User: The target is primosomal replication protein N from Candidatus Kinetoplastibacterium: MNNLEIDVTFIENKGLRYTKTGIPVLEMLLENYSKVMESGLEREVRFQILSVAIGYITDILINMPIGCKFSAKGFIAPAYRGSALLKFHLQEIYNT

The starting binder is this nanobody, with each chain numbered sequentially: DVQLVESGGGLVQPGGSLRLSCAASGRTSLTDARGWFRQAPGKEREFVVAISWTGKIYDAVSLEGRFTISRDNAKNTVYLQINSLRPEDTAVYYCASIPARGLPGRVSAEDADYWGQGTLVTVSS

Computed backbone of the complex, before any changes:
């Protein structure tokens, strides 16, 4: 199972590109800020994550204003084969 | 979860107009389209029209522009304006949430994730 769901702020639209077969790919930078419980203690967490969306979801995301907040569901994968650098692949987004 | 609630159905005369509303509450997908199906007595539920969060419209070709869909994202509500009503438009109209993967090609009821309870439209002869 490889499922990630986090609340995010849309920080940067890094641009739309296309695969060789014409499928749109949108690259983004997203930020999570949350308070989580770890071993019974509340911890503040803040990070930015390189993110990508492929196909029809890009039509929705390309129109999102910077600073917009939403919930994102998807999976984590390496940026390229064998890399420890990870990207978040968005599959679904929800209002908050 | 998501709850879809239709309103605006009723009895109308042929040639009249009706506006249906579909309000959504709860956690709503921004990647789903919101749309309408209808089911006439003795028939299968058929796709009418849907609209994406950004306003892209997906419609059934046979409806000849008599059905106009719009949305108010601030109210999380989708509207269906039905003009030039005919007796064959008599049906229960259902609001549905349709994932993006179900929108290419021919939209069917099997593609929808969530349904409202339906609102009855009756066009008197």
């Amino acid at each position: 199972m490889n499922n990630l769901e986090i609340d995010v702020t849309f920080i940067e639209n890094k641009g739309l590109r296309y695969t060789k077969t014409g499928i749109p790919v949108l690259e983004m930078l997203l930020e999570n800020y949350s308070k989580v419980m770890e071993s019974g203690l509340e911890r503040e967490v803040r990070f930015q994550i390189l993110s990508v969306a492929i196909g029809y979801i890009t039509d929705i995301l390309i129109n999102m204003p910077i600073g917009c907040k939403f919930s994102a569901k998807g999976f984590i994968a390496p940026a390229y084969r064998g890399s420890a650098l990870l990207k978040f692949h968005l599959q679904e987004i929800y209002n908050t | 979860d998501v709850q879809l609630v239709e309103s605006g159905g009723g009895l109308v005369q042929p040639g009249g107009s009706l506006r249906l509303s579909c309000a959504a509450s709860g956690r709503t997908s921004l990647t789903d389209a919101r749309g309408w199906f209808r089911q006439a007595p003795g028939k299968e539920r058929e796709f009418v029209v849907a609209i994406s969060w950004t306003g892209k419209i997906y419609d059934a070709v046979s409806l000849e522009g008599r059905f106009t869909i719009s949305r108010d994202n601030a109210k999380n509500t989708v509207y269906l304006q039905i003009n030039s009503l005919r007796p064959e438009d008599t049906a229960v109209y259902y609001c549905a949430s349709i994932p993006a993967r179900g929108l290419p090609g021919r939209v069917s009821a099997e593609d929808a994730d969530y349904w409202g309870q339906g609102t009855l439209v009756t066009v008197s002869s």

Reply: Every structure and outcome here is predicted, and none is measured.

User: The first round is R27N/T28S, in CDR1. Binder Arg27 forms a salt bridge with target Glu5 and lies against Tyr94, while binder Thr28 hydrogen-bonds to target Asn95. Does binding drop?

Reply: Yes, predicted binding drops sharply, and the starting design remains the reference for comparison. No reliable binding mode emerges. Asparagine is short and neutral, so losing the salt bridge is a plausible cause, though T28S may contribute.

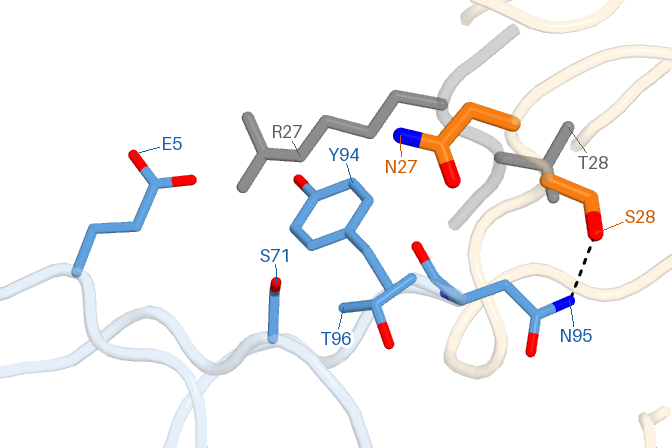
R27N/T28S near target Glu5, Tyr94 and Asn95, with old side chains gray, new ones orange and target residues blue. These views use one predicted model apiece and draw its polar contacts as dashes; the description keeps to bonds found in a majority of the models.

User: R27Y/T28S changes the same binder residues, which engage target Glu5, Tyr94 and Asn95. Does it reduce affinity?

Reply: Yes, predicted affinity falls greatly, and the binder's placement is uncertain. Tyrosine could in principle stack with target Tyr94, but it lacks the positive charge that probably suits Glu5.

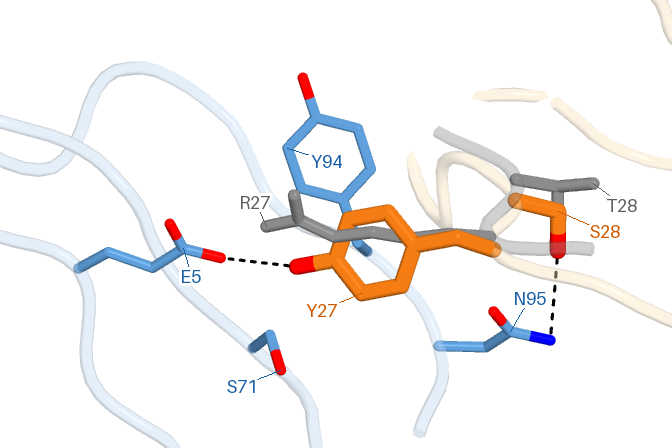
R27Y/T28S beside target Glu5, Tyr94 and Asn95.

User: R27K/L30F replaces that arginine and binder Leu30, which touches target Ile93, Tyr94 and Asn95 and pairs backbones with Ile93. Would the complex be more or less stable?

Reply: Far less stable in the prediction, with no dependable arrangement. Keeping the charge is not enough in this pair: lysine may lack arginine's reach, or phenylalanine may crowd leucine's space.

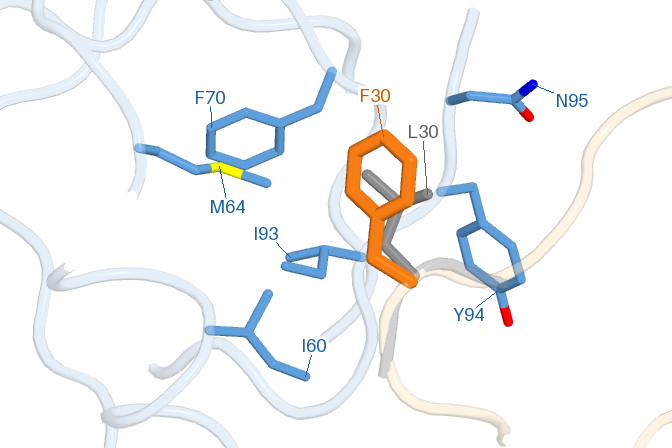
L30F among target Met64, Phe70, Ile93 and Tyr94.

User: Judge T28I/W53F. Binder Thr28 hydrogen-bonds to target Asn95, and Trp53 in CDR2 only grazes target Ile60. Does binding drop?

Reply: No, predicted binding climbs, and this becomes the reference. Binder Ile28 keeps the backbone hydrogen bonds to target Asn95 and trades a side-chain hydrogen bond for packing. Binder Phe53 settles against target Ile60, perhaps because a smaller ring fits that helix better. Binder Thr31 also gains target Glu92, while Leu30 loses Asn95. Neither substitution can be credited alone.

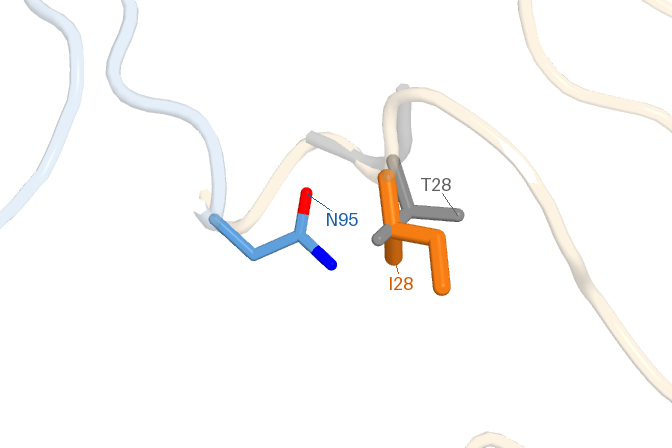
T28I next to target Asn95.

User: In G26T/L30F, binder Gly26 starts out brushing target Asn95, and Leu30 rests on target Ile93 and Tyr94. Does the pair reduce affinity?

Reply: Yes, computed affinity decreases steeply, leaving no trustworthy contacts. Phe30 features in another large loss, which suggests a poor fit, although threonine could also restrict a backbone that needs glycine's freedom.

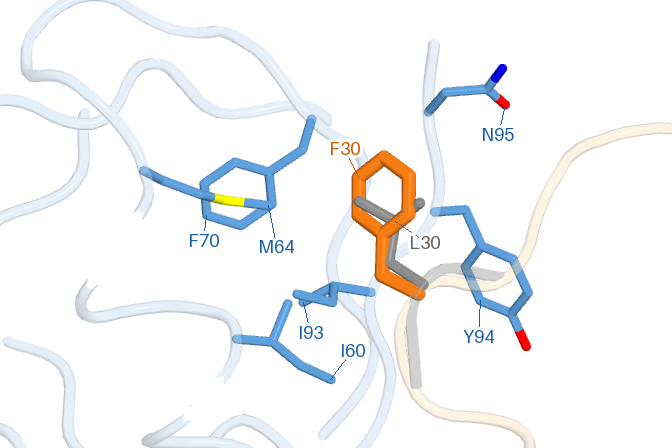
L30F with target Ile60, Met64, Phe70 and Ile93.

User: R27D/L30I/F53N/Y58Q alters the binder's contacts with target Glu5, Ile93, Tyr94 and Ile60, plus CDR2's Tyr58, which skims target Tyr56. Is the complex more or less stable?

Reply: Much less stable, as modelled, and it has no clear geometry. Binder Asp27 might repel target Glu5, and Asn53 gives up a hydrophobic ring, but their effects cannot be separated from the rest.

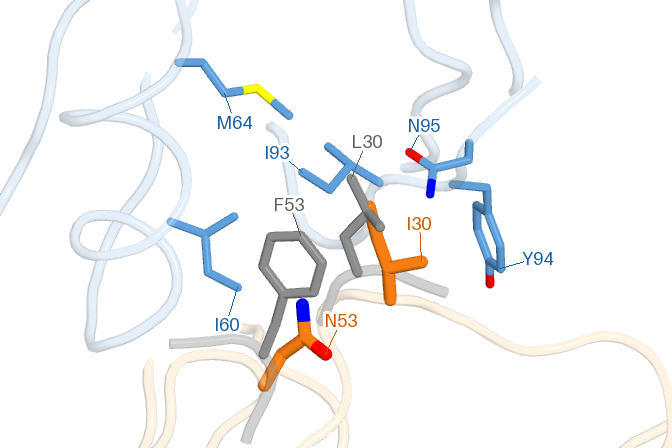
L30I and F53N near target Ile60, Met64 and Ile93.

User: Judge G26Q/I28Y/S29M/T31V, all in CDR1. Gly26 and Ile28 adjoin target Asn95, Ser29 touches target Tyr94, and Thr31 meets target Ile57, Ile60 and Glu92. Does binding drop?

Reply: Yes, it is predicted to drop heavily, and the binder cannot be placed reliably. The added bulk may stop this loop from lying along the target's strand.

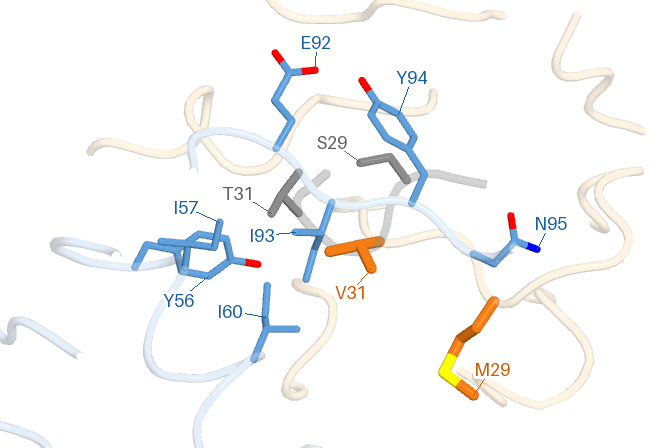
T31V and S29M overlaid on the reference pose, near target Ile57, Glu92 and Tyr94.

User: L30I/T31S/F53W/T54S changes binder Leu30, on target Ile93 and Tyr94, and Thr31, on target Ile57, Ile60 and Glu92. In CDR2, Phe53 and Thr54 touch target Ile60, with Thr54 also on Asp59. Does affinity fall?

Reply: Yes, predicted affinity decreases, though the binder stays docked. Its Ile30 adds target Met64 and Asn95, its Ser31 hydrogen-bonds to the backbone of target Ile93, and CDR3 gains contact with target Tyr56. However, binder Trp53 and Ser54 hardly reach the helix, and that looser packing may outweigh the gains.

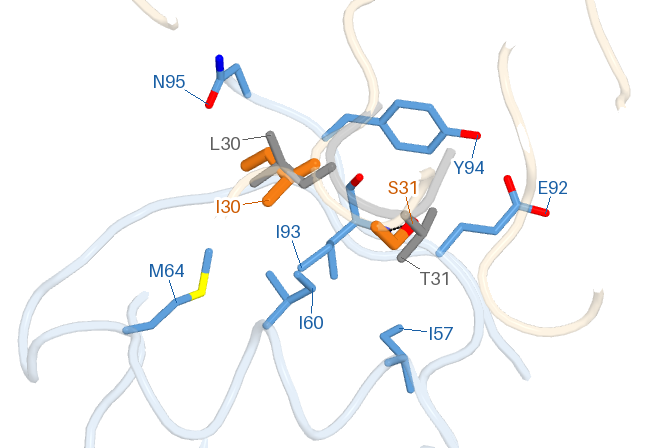
T31S and L30I among target Ile57, Met64, Glu92 and Ile93.

User: R27L/S29F replaces binder Arg27, the partner of target Glu5, and Ser29, both lying against target Tyr94. Would stability rise or fall?

Reply: Modelled stability falls a long way, with no credible docking. Extra hydrophobic surface apparently cannot replace the salt bridge, or Phe29 may be too large.

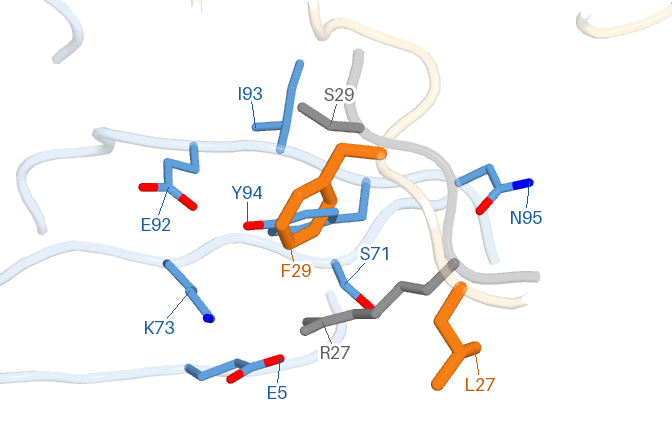
R27L/S29F overlaid on the reference pose, near target Glu5, Lys73 and Tyr94.

User: Judge S29N/T54V/P104F/S108R. Binder Ser29 touches target Tyr94, Thr54 touches target Asp59 and Ile60, and CDR3's Pro104 and Ser108 make no lasting contact. Does binding drop?

Reply: No, computed binding climbs, making this the reference. Binder Asn29 and Val54 keep the same partners, Phe104 and Arg108 make no steady contact, and the Gly26 backbone gains a hydrogen bond to target Asn95. Valine swaps threonine's hydroxyl for a methyl, which may suit target Ile60, but its contribution is not isolated.

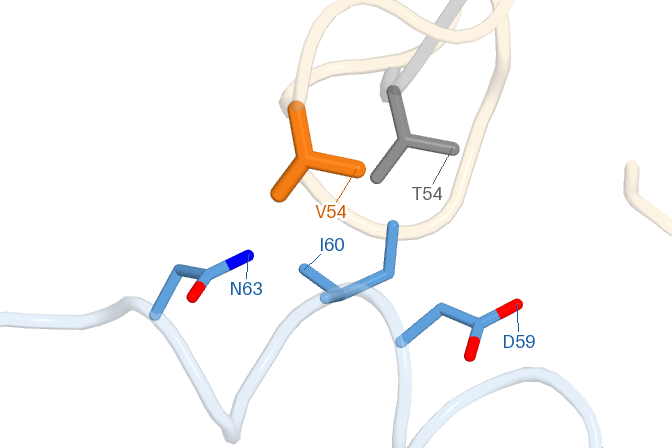
T54V beside target Asp59, Ile60 and Asn63.

User: R27Y/N29T changes the binder's Arg27 and Asn29, both against target Tyr94, with the arginine also bridging to Glu5. Does it reduce affinity?

Reply: Yes, expected affinity decreases greatly, and the contacts are unresolved. As with the earlier Tyr27 variant, the missing charge is a reasonable suspect.

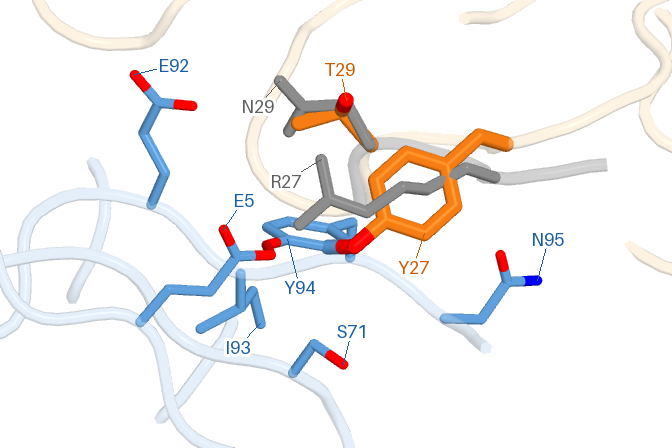
R27Y/N29T near target Glu5, Glu92 and Tyr94.

User: With N29G/L30E, would the complex be more or less stable? Binder Asn29 touches target Tyr94, and Leu30 lies along target Ile93 to Asn95.

Reply: Far less stable, by prediction, with no settled orientation. Glutamate probably pays a price for bringing charge into hydrophobic surroundings, and glycine may loosen the loop.

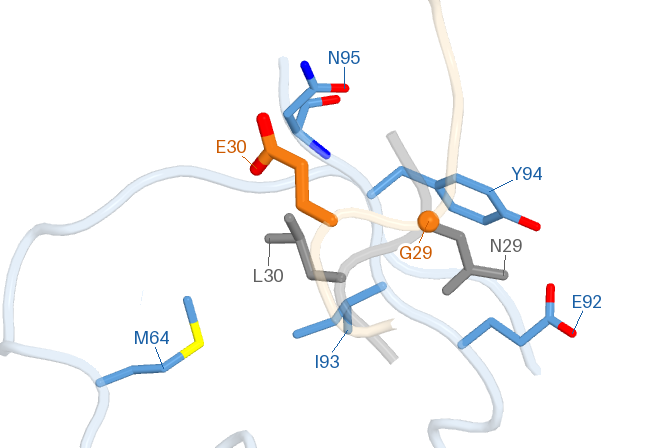
N29G/L30E overlaid on the reference pose, near target Met64, Ile93 and Tyr94.

User: Judge R27W/I28V/T31Y/L103M. Binder Arg27 engages target Glu5 and Tyr94, Ile28 target Asn95, and Thr31 target Ile57 and Glu92, while CDR3's Leu103 grazes target Tyr56. Does binding drop?

Reply: Yes, predicted binding drops severely, and no convincing complex forms. Tryptophan cannot make the salt bridge, and tyrosine may overfill the space at binder position 31.

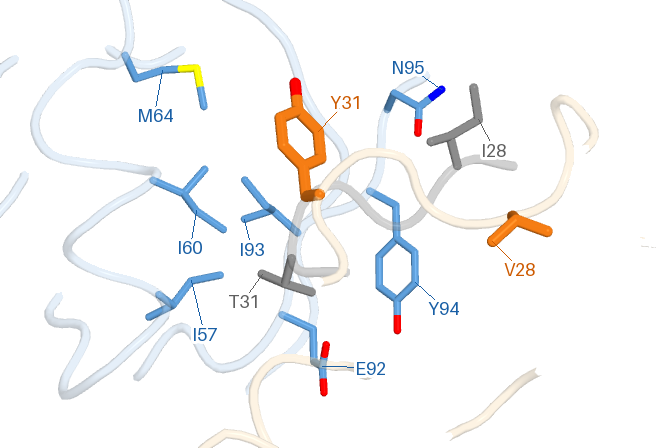
T31Y and I28V with target Ile57, Ile60, Glu92 and Asn95.

User: A100I/R101E lies in CDR3, where Ala100 touches target Tyr56 and Arg101 has no consistent partner. Does it reduce affinity?

Reply: No, predicted affinity seems steady, so the reference stays. Binder Ile100 and Glu101 both meet target Tyr56. Binder Phe53 and Val54 gain target Met64 and Asn63 respectively, and Thr31 shifts from target Glu92 to Ile93. These contacts do not explain the lack of improvement.

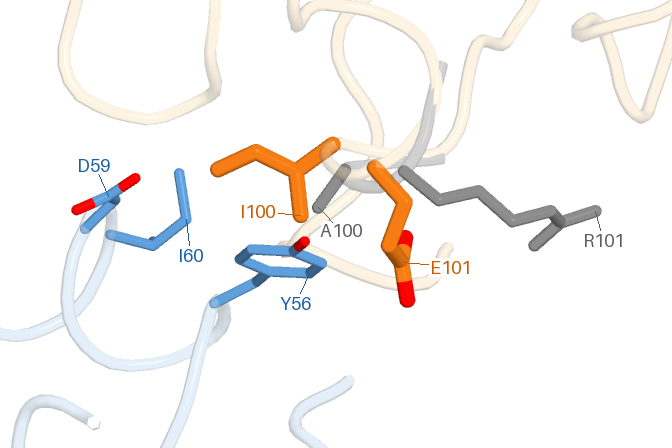
A100I/R101E near target Tyr56, Asp59 and Ile60, with the reference binder overlaid on the variant's pose.

User: T31G/D32N changes binder Thr31, against target Ile57 and Glu92, and its neighbor Asp32, which has no lasting contact. Would the complex be more or less stable?

Reply: More stable, as computed, and the pair joins the reference. Binder Gly31 only brushes target Ile60 and Ile93, and Asn32 has no steady partner. Meanwhile binder Phe53 gains target Met64 and Cys68, and Val54 gains target Asn63. Removing threonine's side chain may let CDR2 settle closer, though neutralizing Asp32 could matter too.

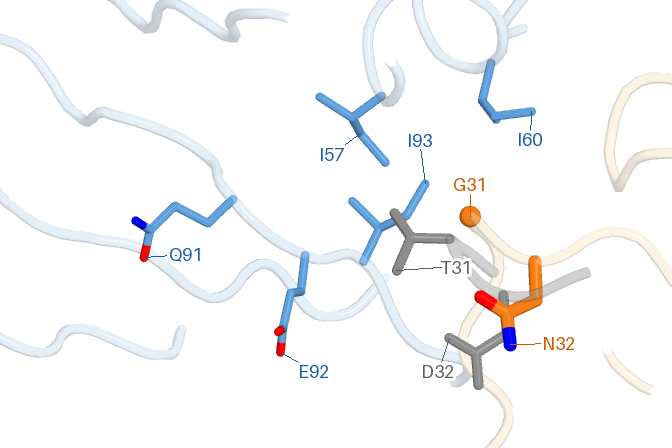
T31G/D32N near target Ile57, Ile60, Glu92 and Ile93.

User: Judge A100I/G102A. Binder Ala100 rests on target Tyr56, and Gly102 makes no regular contact. Does binding drop?

Reply: No, modelled binding climbs, and this is the new reference. Binder Ile100 spans target Tyr56 and Ile60, plausibly covering more hydrophobic surface, while Ala102 has no steady partner. A100I brings no gain alongside R101E, so the benefit may depend on keeping Arg101, on Ala102 stiffening the loop, or on the intervening CDR1 changes.

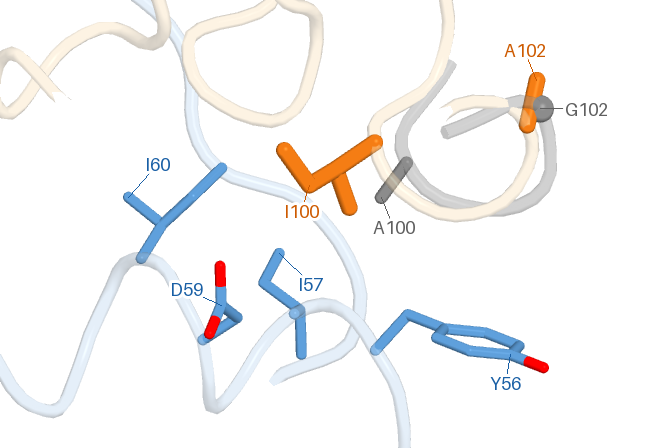
A100I/G102A beside target Tyr56, Ile57 and Ile60.

User: Does F53M/R101G reduce affinity? Binder Phe53 sits against target Met64 and Cys68, and Arg101 now leans on target Tyr56.

Reply: Yes, predicted affinity decreases. Binder Met53 touches target Ile60 and Met64 but not Cys68, and Gly101 scarcely reaches target Tyr56. Target Asp59 also loses its salt bridge with binder Lys56, its hydrogen bond with Tyr58 and its packing with Phe104. The ring and the arginine may help position those neighbors.

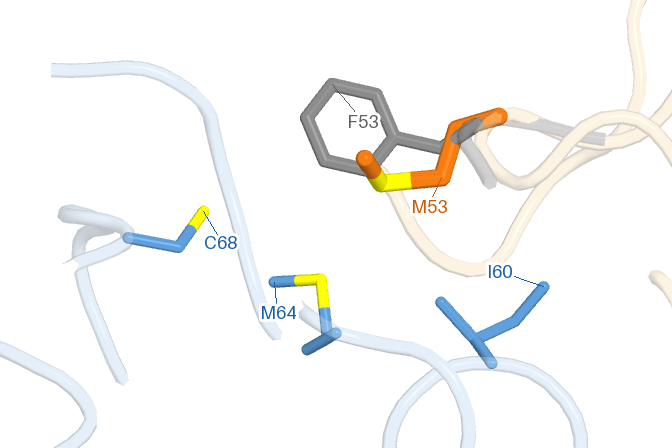
F53M among target Ile60, Met64 and Cys68.

User: R27V/L30Y/K56H/I100F replaces the binder's salt-bridge partners for target Glu5 and Asp59, plus Leu30 on the target's strand and Ile100 on its helix. Is the complex more or less stable?

Reply: It is predicted to be much less stable, with an uncertain interface. Giving up both charges while adding bulky rings probably harms several regions together.

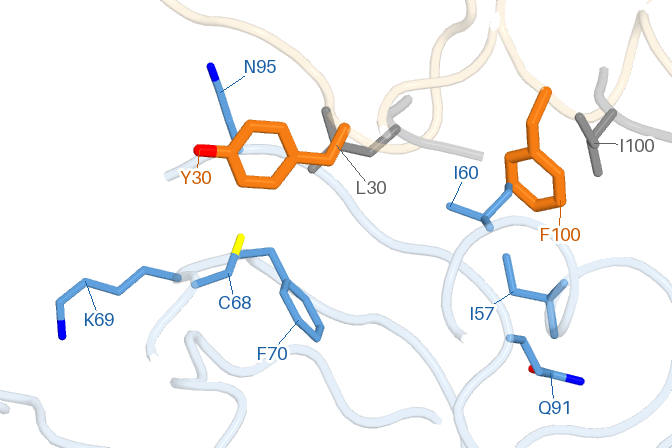
L30Y and I100F near target Ile57, Ile60, Cys68 and Phe70.

User: Judge G26N/L30A/R101D/F104L. Binder Gly26 bonds to target Asn95, and Leu30 lines target Ile93 to Asn95. Binder Arg101 and Phe104 touch target Tyr56, with Phe104 also on Asp59. Does binding drop?

Reply: Yes, computed binding drops sharply, with no reliable placement. Alanine may leave a cavity where leucine packs, and binder Asp101 might repel target Asp59.

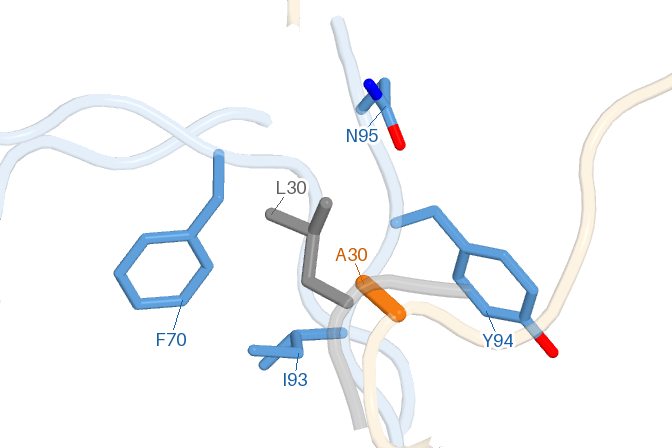
L30A beside target Phe70, Ile93, Tyr94 and Asn95.

User: Which design is best overall?

Reply: It carries T28I/S29N/T31G/D32N/W53F/T54V/A100I/G102A/P104F/S108R, has a confidently modelled interface, and is predicted to bind far better than the start: DVQLVESGGGLVQPGGSLRLSCAASGRINLGNARGWFRQAPGKEREFVVAISFVGKIYDAVSLEGRFTISRDNAKNTVYLQINSLRPEDTAVYYCASIPIRALFGRVRAEDADYWGQGTLVTVSS

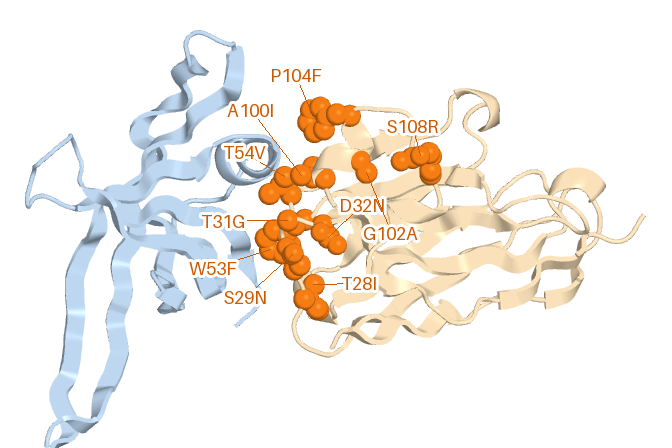
The whole final complex, with the target pale blue, the binder pale orange and side chains that differ from the start as orange spheres.

User: What does this target want from a binder?

Reply: The predictions favor a CDR1 whose backbone pairs with target Ile93 and Asn95, with binder Arg27 reaching target Glu5 and Leu30 supplying medium-sized aliphatic packing. The favored loop also has glycine at 26 and 31, Ile28 and a modest polar residue at 29.

Around the target's helix, they favor hydrophobic side chains: binder Phe53 on target Met64 and Cys68, Val54 on target Ile60, Asn63 and Met64, and Ile100 on target Tyr56 and Ile60. Binder Lys56 and Tyr58 give target Asp59 polar partners, while binder Arg101 and Phe104 cover target Tyr56.

They disfavor replacing binder Arg27 or Gly26, putting aromatic, acidic or tiny residues at 30, adding bulk at 29 or 31, and giving up Phe53. Every round combines substitutions, so these preferences for individual positions remain inferences.